Substitutions in a minibinder against a Lentilactobacillus universal stress protein

The starting design is a 72-residue minibinder that lays its first strand alongside a strand near the C-terminus of its target, a universal stress protein from Lentilactobacillus. Every structure and binding effect described here is predicted by computation, not measured.

Target sequence: MLDFNYSNILVGIDGSKTAAKAVRQAITIAEHNHAKLTIVAIINDREILGVSKAALIGFGNVNQSTIDEVKSRFQRLVHKYELMAKDRGLAVSAFVTSGDPKNKLAHELVDDEHVDAIVVGATGANFVDRMTMGSTAAFVIAQAPCDVFVVHRD

Starting design: SNDDVLWYRLSEGRFLAMEIEFDVENNEVFATRIVEKVYDPDRGKLEAVKEPETKRRNLEEINEVVEEYEKQ

Backbone model:
Amino acid sequence: MLDFNYSNILVGIDGSKTAAKAVRQAITIAEHNHAKLTIVAIINDREILGVSKAALIGFGNVNQSTIDEVKSRFQRLVHKYELMAKDRGLAVSAFVTSGDPKNKLAHELVDDEHVDAIVVGATGANFVDRMTMGSTAAFVIAQAPCDVFVVHRD
Amino acid sequence: SNDDVLWYRLSEGRFLAMEIEFDVENNEVFATRIVEKVYDPDRGKLEAVKEPETKRRNLEEINEVVEEYEKQ
Repeated sequence: MLDFNYSNILVGIDGSKTAAKAVRQAITIAEHNHAKLTIVAIINDREILGVSKAALIGFGNVNQSTIDEVKSRFQRLVHKYELMAKDRGLAVSAFVTSGDPKNKLAHELVDDEHVDAIVVGATGANFVDRMTMGSTAAFVIAQAPCDVFVVHRD
Repeated sequence: SNDDVLWYRLSEGRFLAMEIEFDVENNEVFATRIVEKVYDPDRGKLEAVKEPETKRRNLEEINEVVEEYEKQ
């Protein structure tokens, strides 16, 4: 039986326009429920892991200062959204982490933050097959132990 | 359209996708479309079983639909 009575809502973002819509929807759901909102940006470990191997064998030019710049950009982004949510009177936690986005959203953060609803953007781009949902969103729908809201573009 | 989609798990790989509207001012929830979707693990895709009917449903009506699908 659905009652839409959530206490802890998690929204995952990646800096896209769909992520901005996902945050606005998560704020709406949290307002409706008087829920805590957790806003997270997840930096993909697979891209970071290649740095160490490339440096060791002489390929690529990605270094720690590049990684730090990416982290700083996401930290500013989550802070912007944190302020938006606080302006609406919500209890908010916002942070950046690194890892596998699929496992972070569907398993680790759900458990750690006692999440009972997840909000994610669908990765529907104008240049991508519109009959397919992004792989992260599909994984979260299939694997998360709680309700999942997917925010679509127009 | 612009509505957000709630994915409700019926059973493993079987979901109801619902276009949800929150009316925060009146503390009400509505769904306009409800469709059964099935997860294909080989393709990593969620596929509709049939075309959904557009009908605005309140919470009580949403749960009537959910109960019907849970009995299947």

The strands pair through backbone hydrogen bonds from binder Val5 and Trp7 to target Val150 and Val148. On one side of this pairing, binder Trp7, Phe15 and Leu46 gather around Ile141 in a target helix. On the other, binder Leu6 and Phe22 meet target Phe4 and Phe149, while the binder's helix lies against the target's N-terminal loop. Each candidate is made from the best design so far, called the working design, and compared with it.

Candidate 1. R9Q, in the binder's first strand, is expected to reduce affinity. Arg9 hydrogen-bonds to the backbone of target Ala142 and Ala144, whereas glutamine finds no lasting partner, and binder Tyr39 also loses touch with target Ala142. Arginine's length and positive charge probably suit the exposed backbone carbonyls where this target helix ends. Arg9 stays.

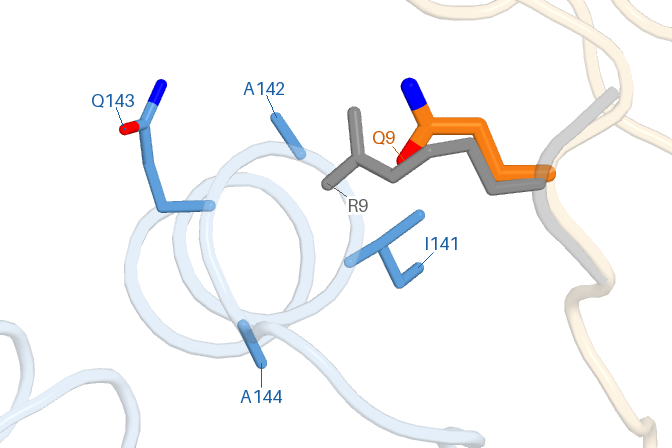
R9Q beside target Ala142 and Ala144, with the old side chain in gray, the new one in orange and target residues in blue. In every panel, a dashed line is a polar contact in that particular model; the text goes by what most predictions agree on, which may be fewer bonds.

Candidate 2. V24Q, in a binder loop, leaves predicted affinity about the same. Valine only grazes target Thr28, Glu31 and His32, while glutamine forms a hydrogen bond with Glu31. Elsewhere, binder Asp4 loses its hydrogen bond to target Gln25, and binder Asp3 comes near the like-charged target Asp154. These changes may offset one another, and the substitution is not kept.

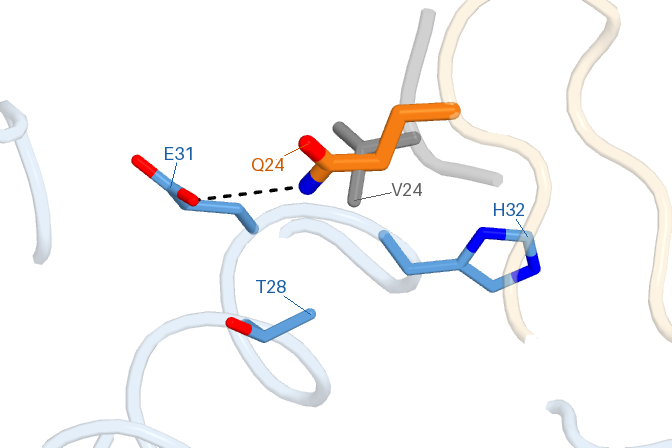
V24Q with target Thr28, Glu31 and His32.

Candidate 3. With D4L in the first strand, the design is expected to be a much stronger binder. Aspartate touches and hydrogen-bonds to target Gln25. Leucine gives up that bond but rests against Gln25, Ile29 and Phe149 of the target, and binder Asn27 gains a hydrogen bond to target His32. The likely benefit is a nonpolar side chain covering a largely hydrophobic patch where a charge sat before. This becomes the working design.

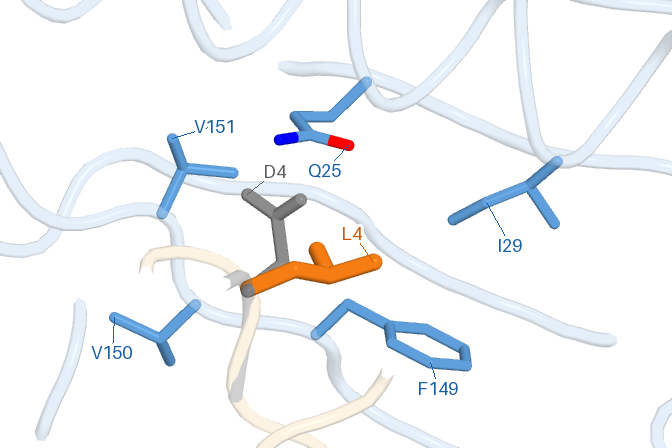
D4L with target Gln25, Ile29 and Phe149.

Candidate 4. N27G, in the third strand, has little effect on predicted affinity. Glycine cannot make asparagine's side-chain hydrogen bond to target His32 and scarcely reaches that residue. This suggests that the bond, which appeared with D4L, contributes little. Asn27 is retained.

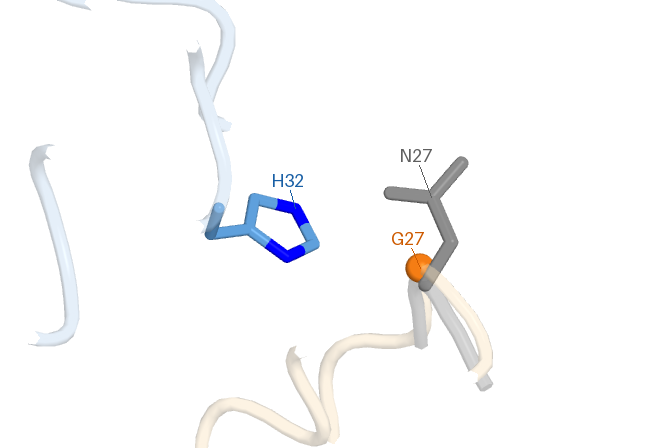
N27G next to target His32.

Candidate 5. Predicted affinity is essentially unchanged by E67Y, in the binder's helix. Neither glutamate nor tyrosine holds a consistent contact with the target, so the ring apparently has nothing to add there. The working design keeps Glu67.

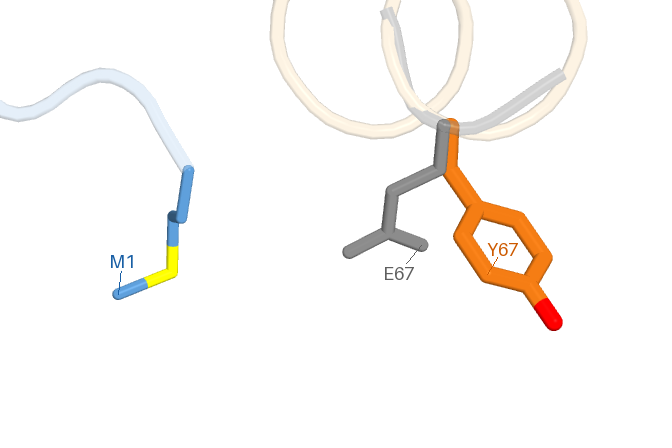
E67Y shown with target Met1.

Candidate 6. F22S, in the second strand, is expected to bind about as well as the working design. Phenylalanine lies against target Phe4, Ile29, His32 and Phe149, and serine replaces this with a hydrogen bond to His32. Binder Leu6 and Ile20 also lose target Phe4, and binder Met18 loses target Leu2. In return, binder Tyr8 touches target Met1 and hydrogen-bonds to its backbone, and binder Leu46 reaches target Ala138. The new contacts may compensate for the missing ring, but the substitution is not carried forward.

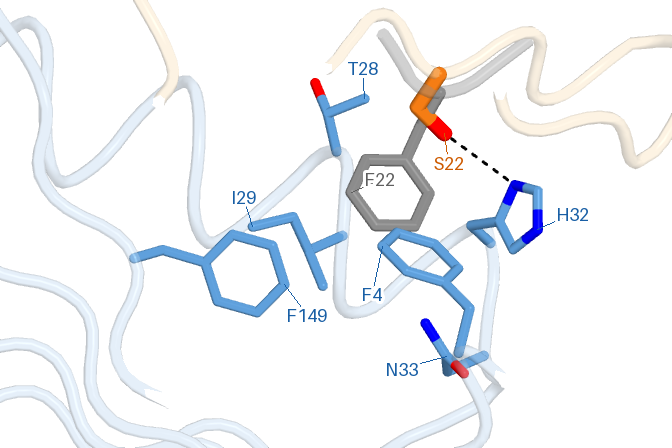
F22S with target Phe4, Ile29, His32 and Phe149.

Candidate 7. F15W, also in the second strand, makes no clear difference to predicted affinity. Tryptophan keeps phenylalanine's contact with target Ile141 and extends to Ala142. The site seems to have room for a larger ring without rewarding it, and Phe15 stays.

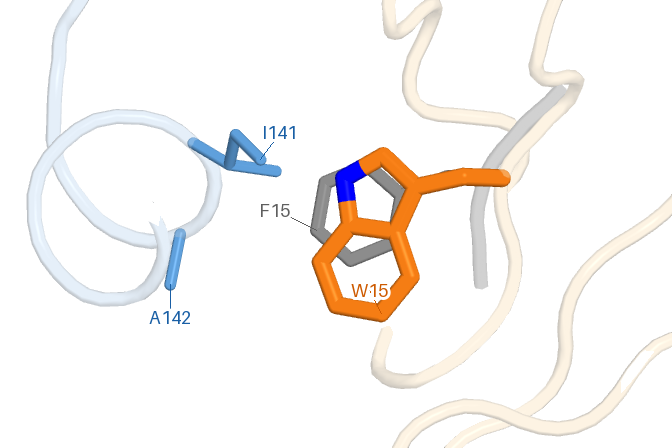
F15W beside target Ile141 and Ala142.

Candidate 8. With F15M, expected affinity is similar to that of the working design. Methionine meets target Ile141 as phenylalanine does, although binder Val29 slips away from target His32. Taken with the tryptophan result, this suggests that a sizeable nonpolar side chain is enough here, aromatic or not. The substitution is set aside.

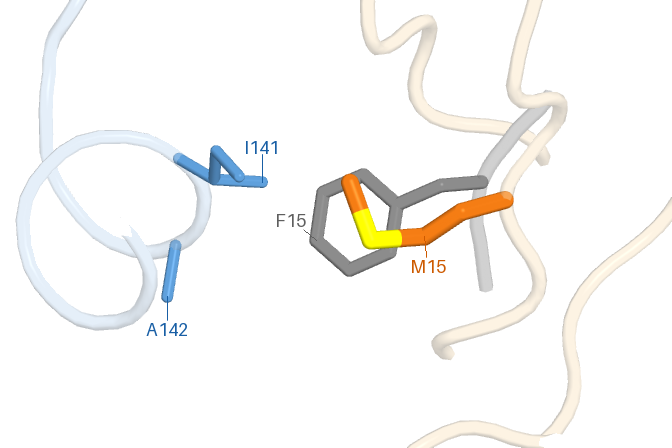
F15M beside target Ile141 and Ala142.

Candidate 9. D3Y, in the loop before the first strand, leaves predicted affinity roughly level. Aspartate forms a salt bridge with target Lys21 but also sits near the negative target Asp154. Tyrosine removes both the attraction and the repulsion, leans on target His152 and Asp154, and preserves the backbone hydrogen bond to His152. Binder Ser1 gains hydrogen bonds to target Asp154, and binder Asn2 touches target Lys21. The trade appears even, and binder Asp3 remains.

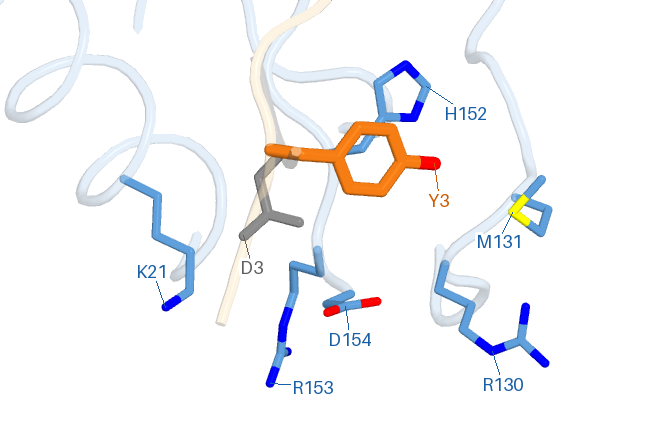
D3Y with target Lys21, His152 and Asp154.

Candidate 10. W7I, in the first strand, is expected to give a weaker binder. Tryptophan spans target Met133, Ile141 and Val150, but of these isoleucine reaches only Ile141. The backbone hydrogen bond to target Val148 survives, so the loss probably comes from covering less hydrophobic surface with a smaller side chain. Trp7 is kept.

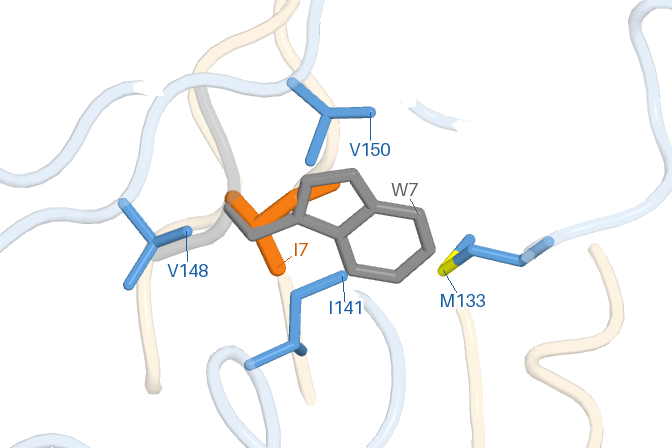
W7I among target Met133, Ile141, Val148 and Val150.

Candidate 11. Predicted affinity holds about steady with F22Y. Tyrosine keeps target Ile29 and His32 and adds Thr28, but it leaves target Phe4 and Phe149. Binder Val24 loses target Glu31 and His32, and binder Val29 loses His32 as well. The contacts do not explain why these losses cost so little, though the serine result also points to a tolerant position. Phe22 stays.

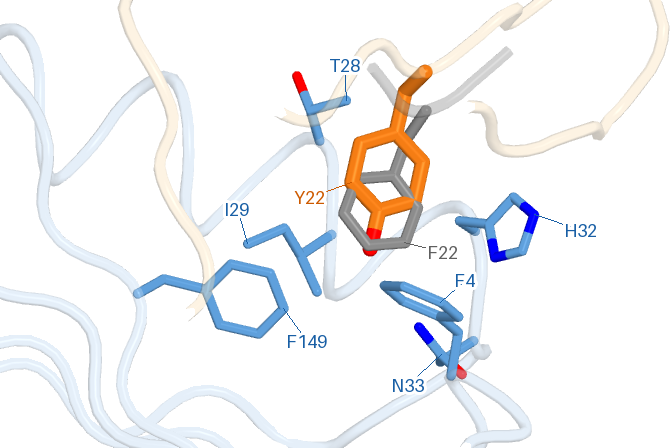
F22Y with target Phe4, Thr28, Ile29, His32 and Phe149.

Candidate 12. N63H, in the binder's helix, is expected neither to enhance nor to reduce affinity appreciably. Histidine preserves asparagine's hydrogen bond to the backbone of target Leu2 but loses its close fit against Met1 and Leu2. Binder Ile62 picks up target Phe4, which may make up the difference. Asn63 is retained.

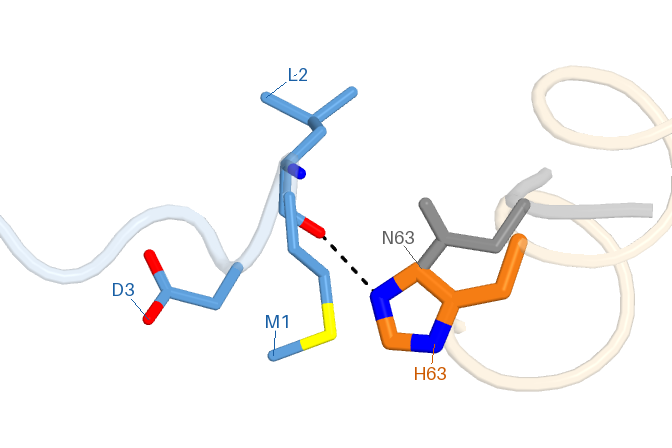
N63H beside target Met1, Leu2 and Asp3.

Candidate 13. For L4Y, in the first strand, predicted affinity is much lower. Tyrosine touches the same target residues as leucine, Gln25, Ile29 and Phe149, so the contacts alone do not account for the drop. One possibility is that its long, rigid ring and polar hydroxyl fit poorly in a site that, judging also from aspartate, prefers a compact nonpolar group. The working design keeps Leu4.

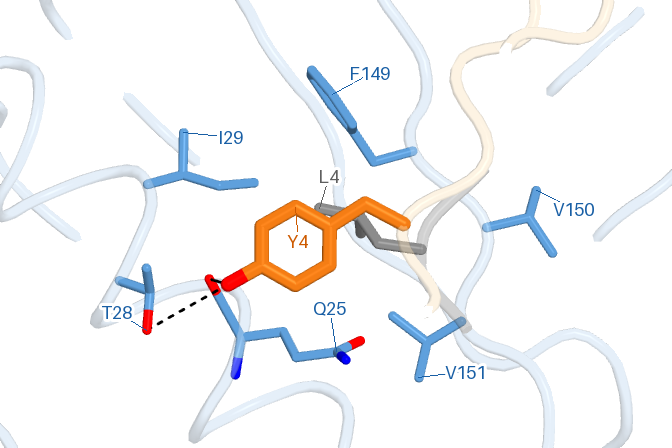
L4Y with target Gln25, Ile29 and Phe149.

Candidate 14. E67F, in the helix, produces no real change in expected affinity. Like glutamate and tyrosine at this position, phenylalanine makes no persistent contact with the target. The position appears to lie outside the interface, and Glu67 remains.

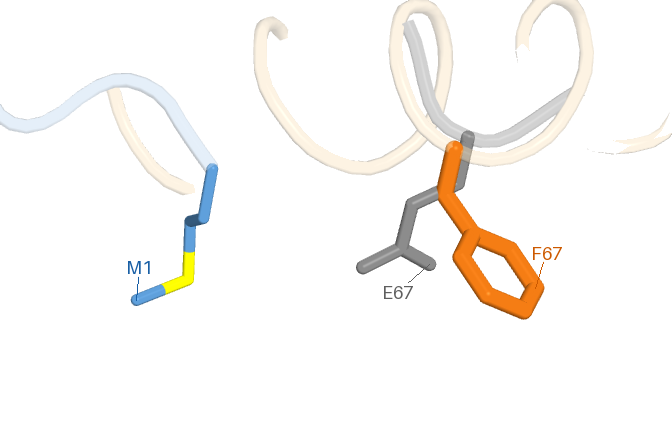
E67F shown with target Met1.

Candidate 15. L46F, in the fourth strand, is expected to enhance affinity. Leu46 touches target Ile141 in the starting design but has no stable target contact in the working design. Phenylalanine reaches target Met133, Ala138 and Ile141. Its larger ring probably closes a gap and extends the hydrophobic cluster around binder Trp7. The substitution joins D4L in the working design.

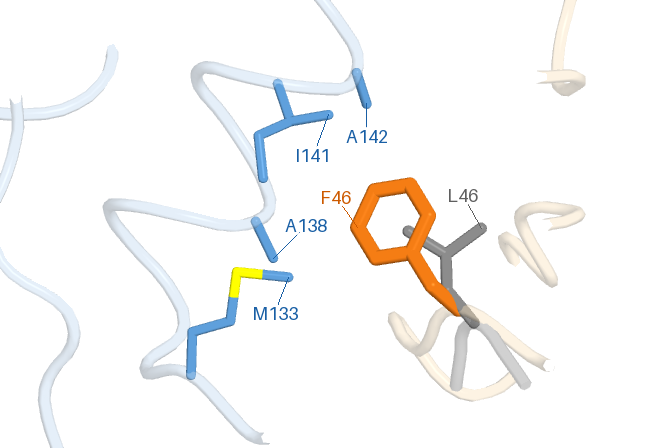
L46F with target Met133, Ala138 and Ile141.

Candidate 16. V24L, in the loop after the second strand, is expected to give a binder of similar strength. In the working design valine already rests on target Glu31 and His32, and leucine adds Thr28. More nonpolar contact with this polar stretch of helix seems to be worth little, and Val24 stays.

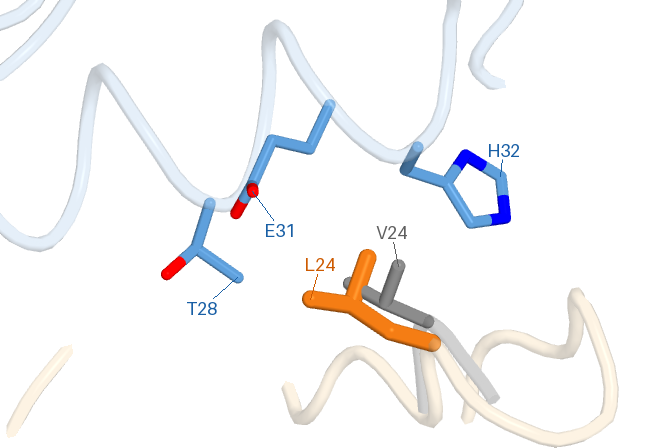
V24L with target Thr28, Glu31 and His32.

The best design overall carries D4L and L46F. It is expected to be a much stronger binder than the starting design, and its interface is modelled with confidence.

Final design: SNDLVLWYRLSEGRFLAMEIEFDVENNEVFATRIVEKVYDPDRGKFEAVKEPETKRRNLEEINEVVEEYEKQ

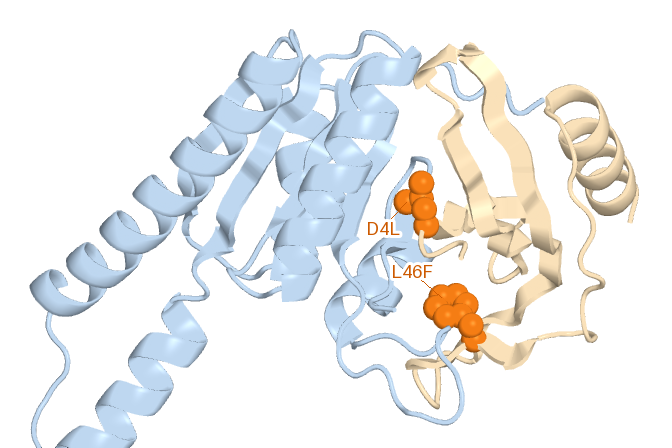
The final complex, with the target in pale blue, the binder in pale orange and the side chains changed by D4L and L46F as orange spheres.

The predictions favor a binder that pairs a strand with target Val148 to Val150 and covers the hydrophobic surface on both sides. Against target Gln25, Ile29 and Phe149, binder position 4 does best with the medium-sized, aliphatic leucine. Against target Met133 and Ile141, large aromatic side chains are favored, with tryptophan at binder position 7 and phenylalanine at 46, while position 15 accepts phenylalanine, tryptophan or methionine. Binder position 9 prefers arginine, which reaches the target backbone at Ala142 and Ala144.

The choices to avoid, on the same predictions, are aspartate or tyrosine at binder position 4, isoleucine at 7 and glutamine at 9. The substitutions tried at binder positions 3, 22, 24, 27, 63 and 67 leave predicted affinity about where it was, so an added hydrogen bond or contact is not in itself a sign of a better design.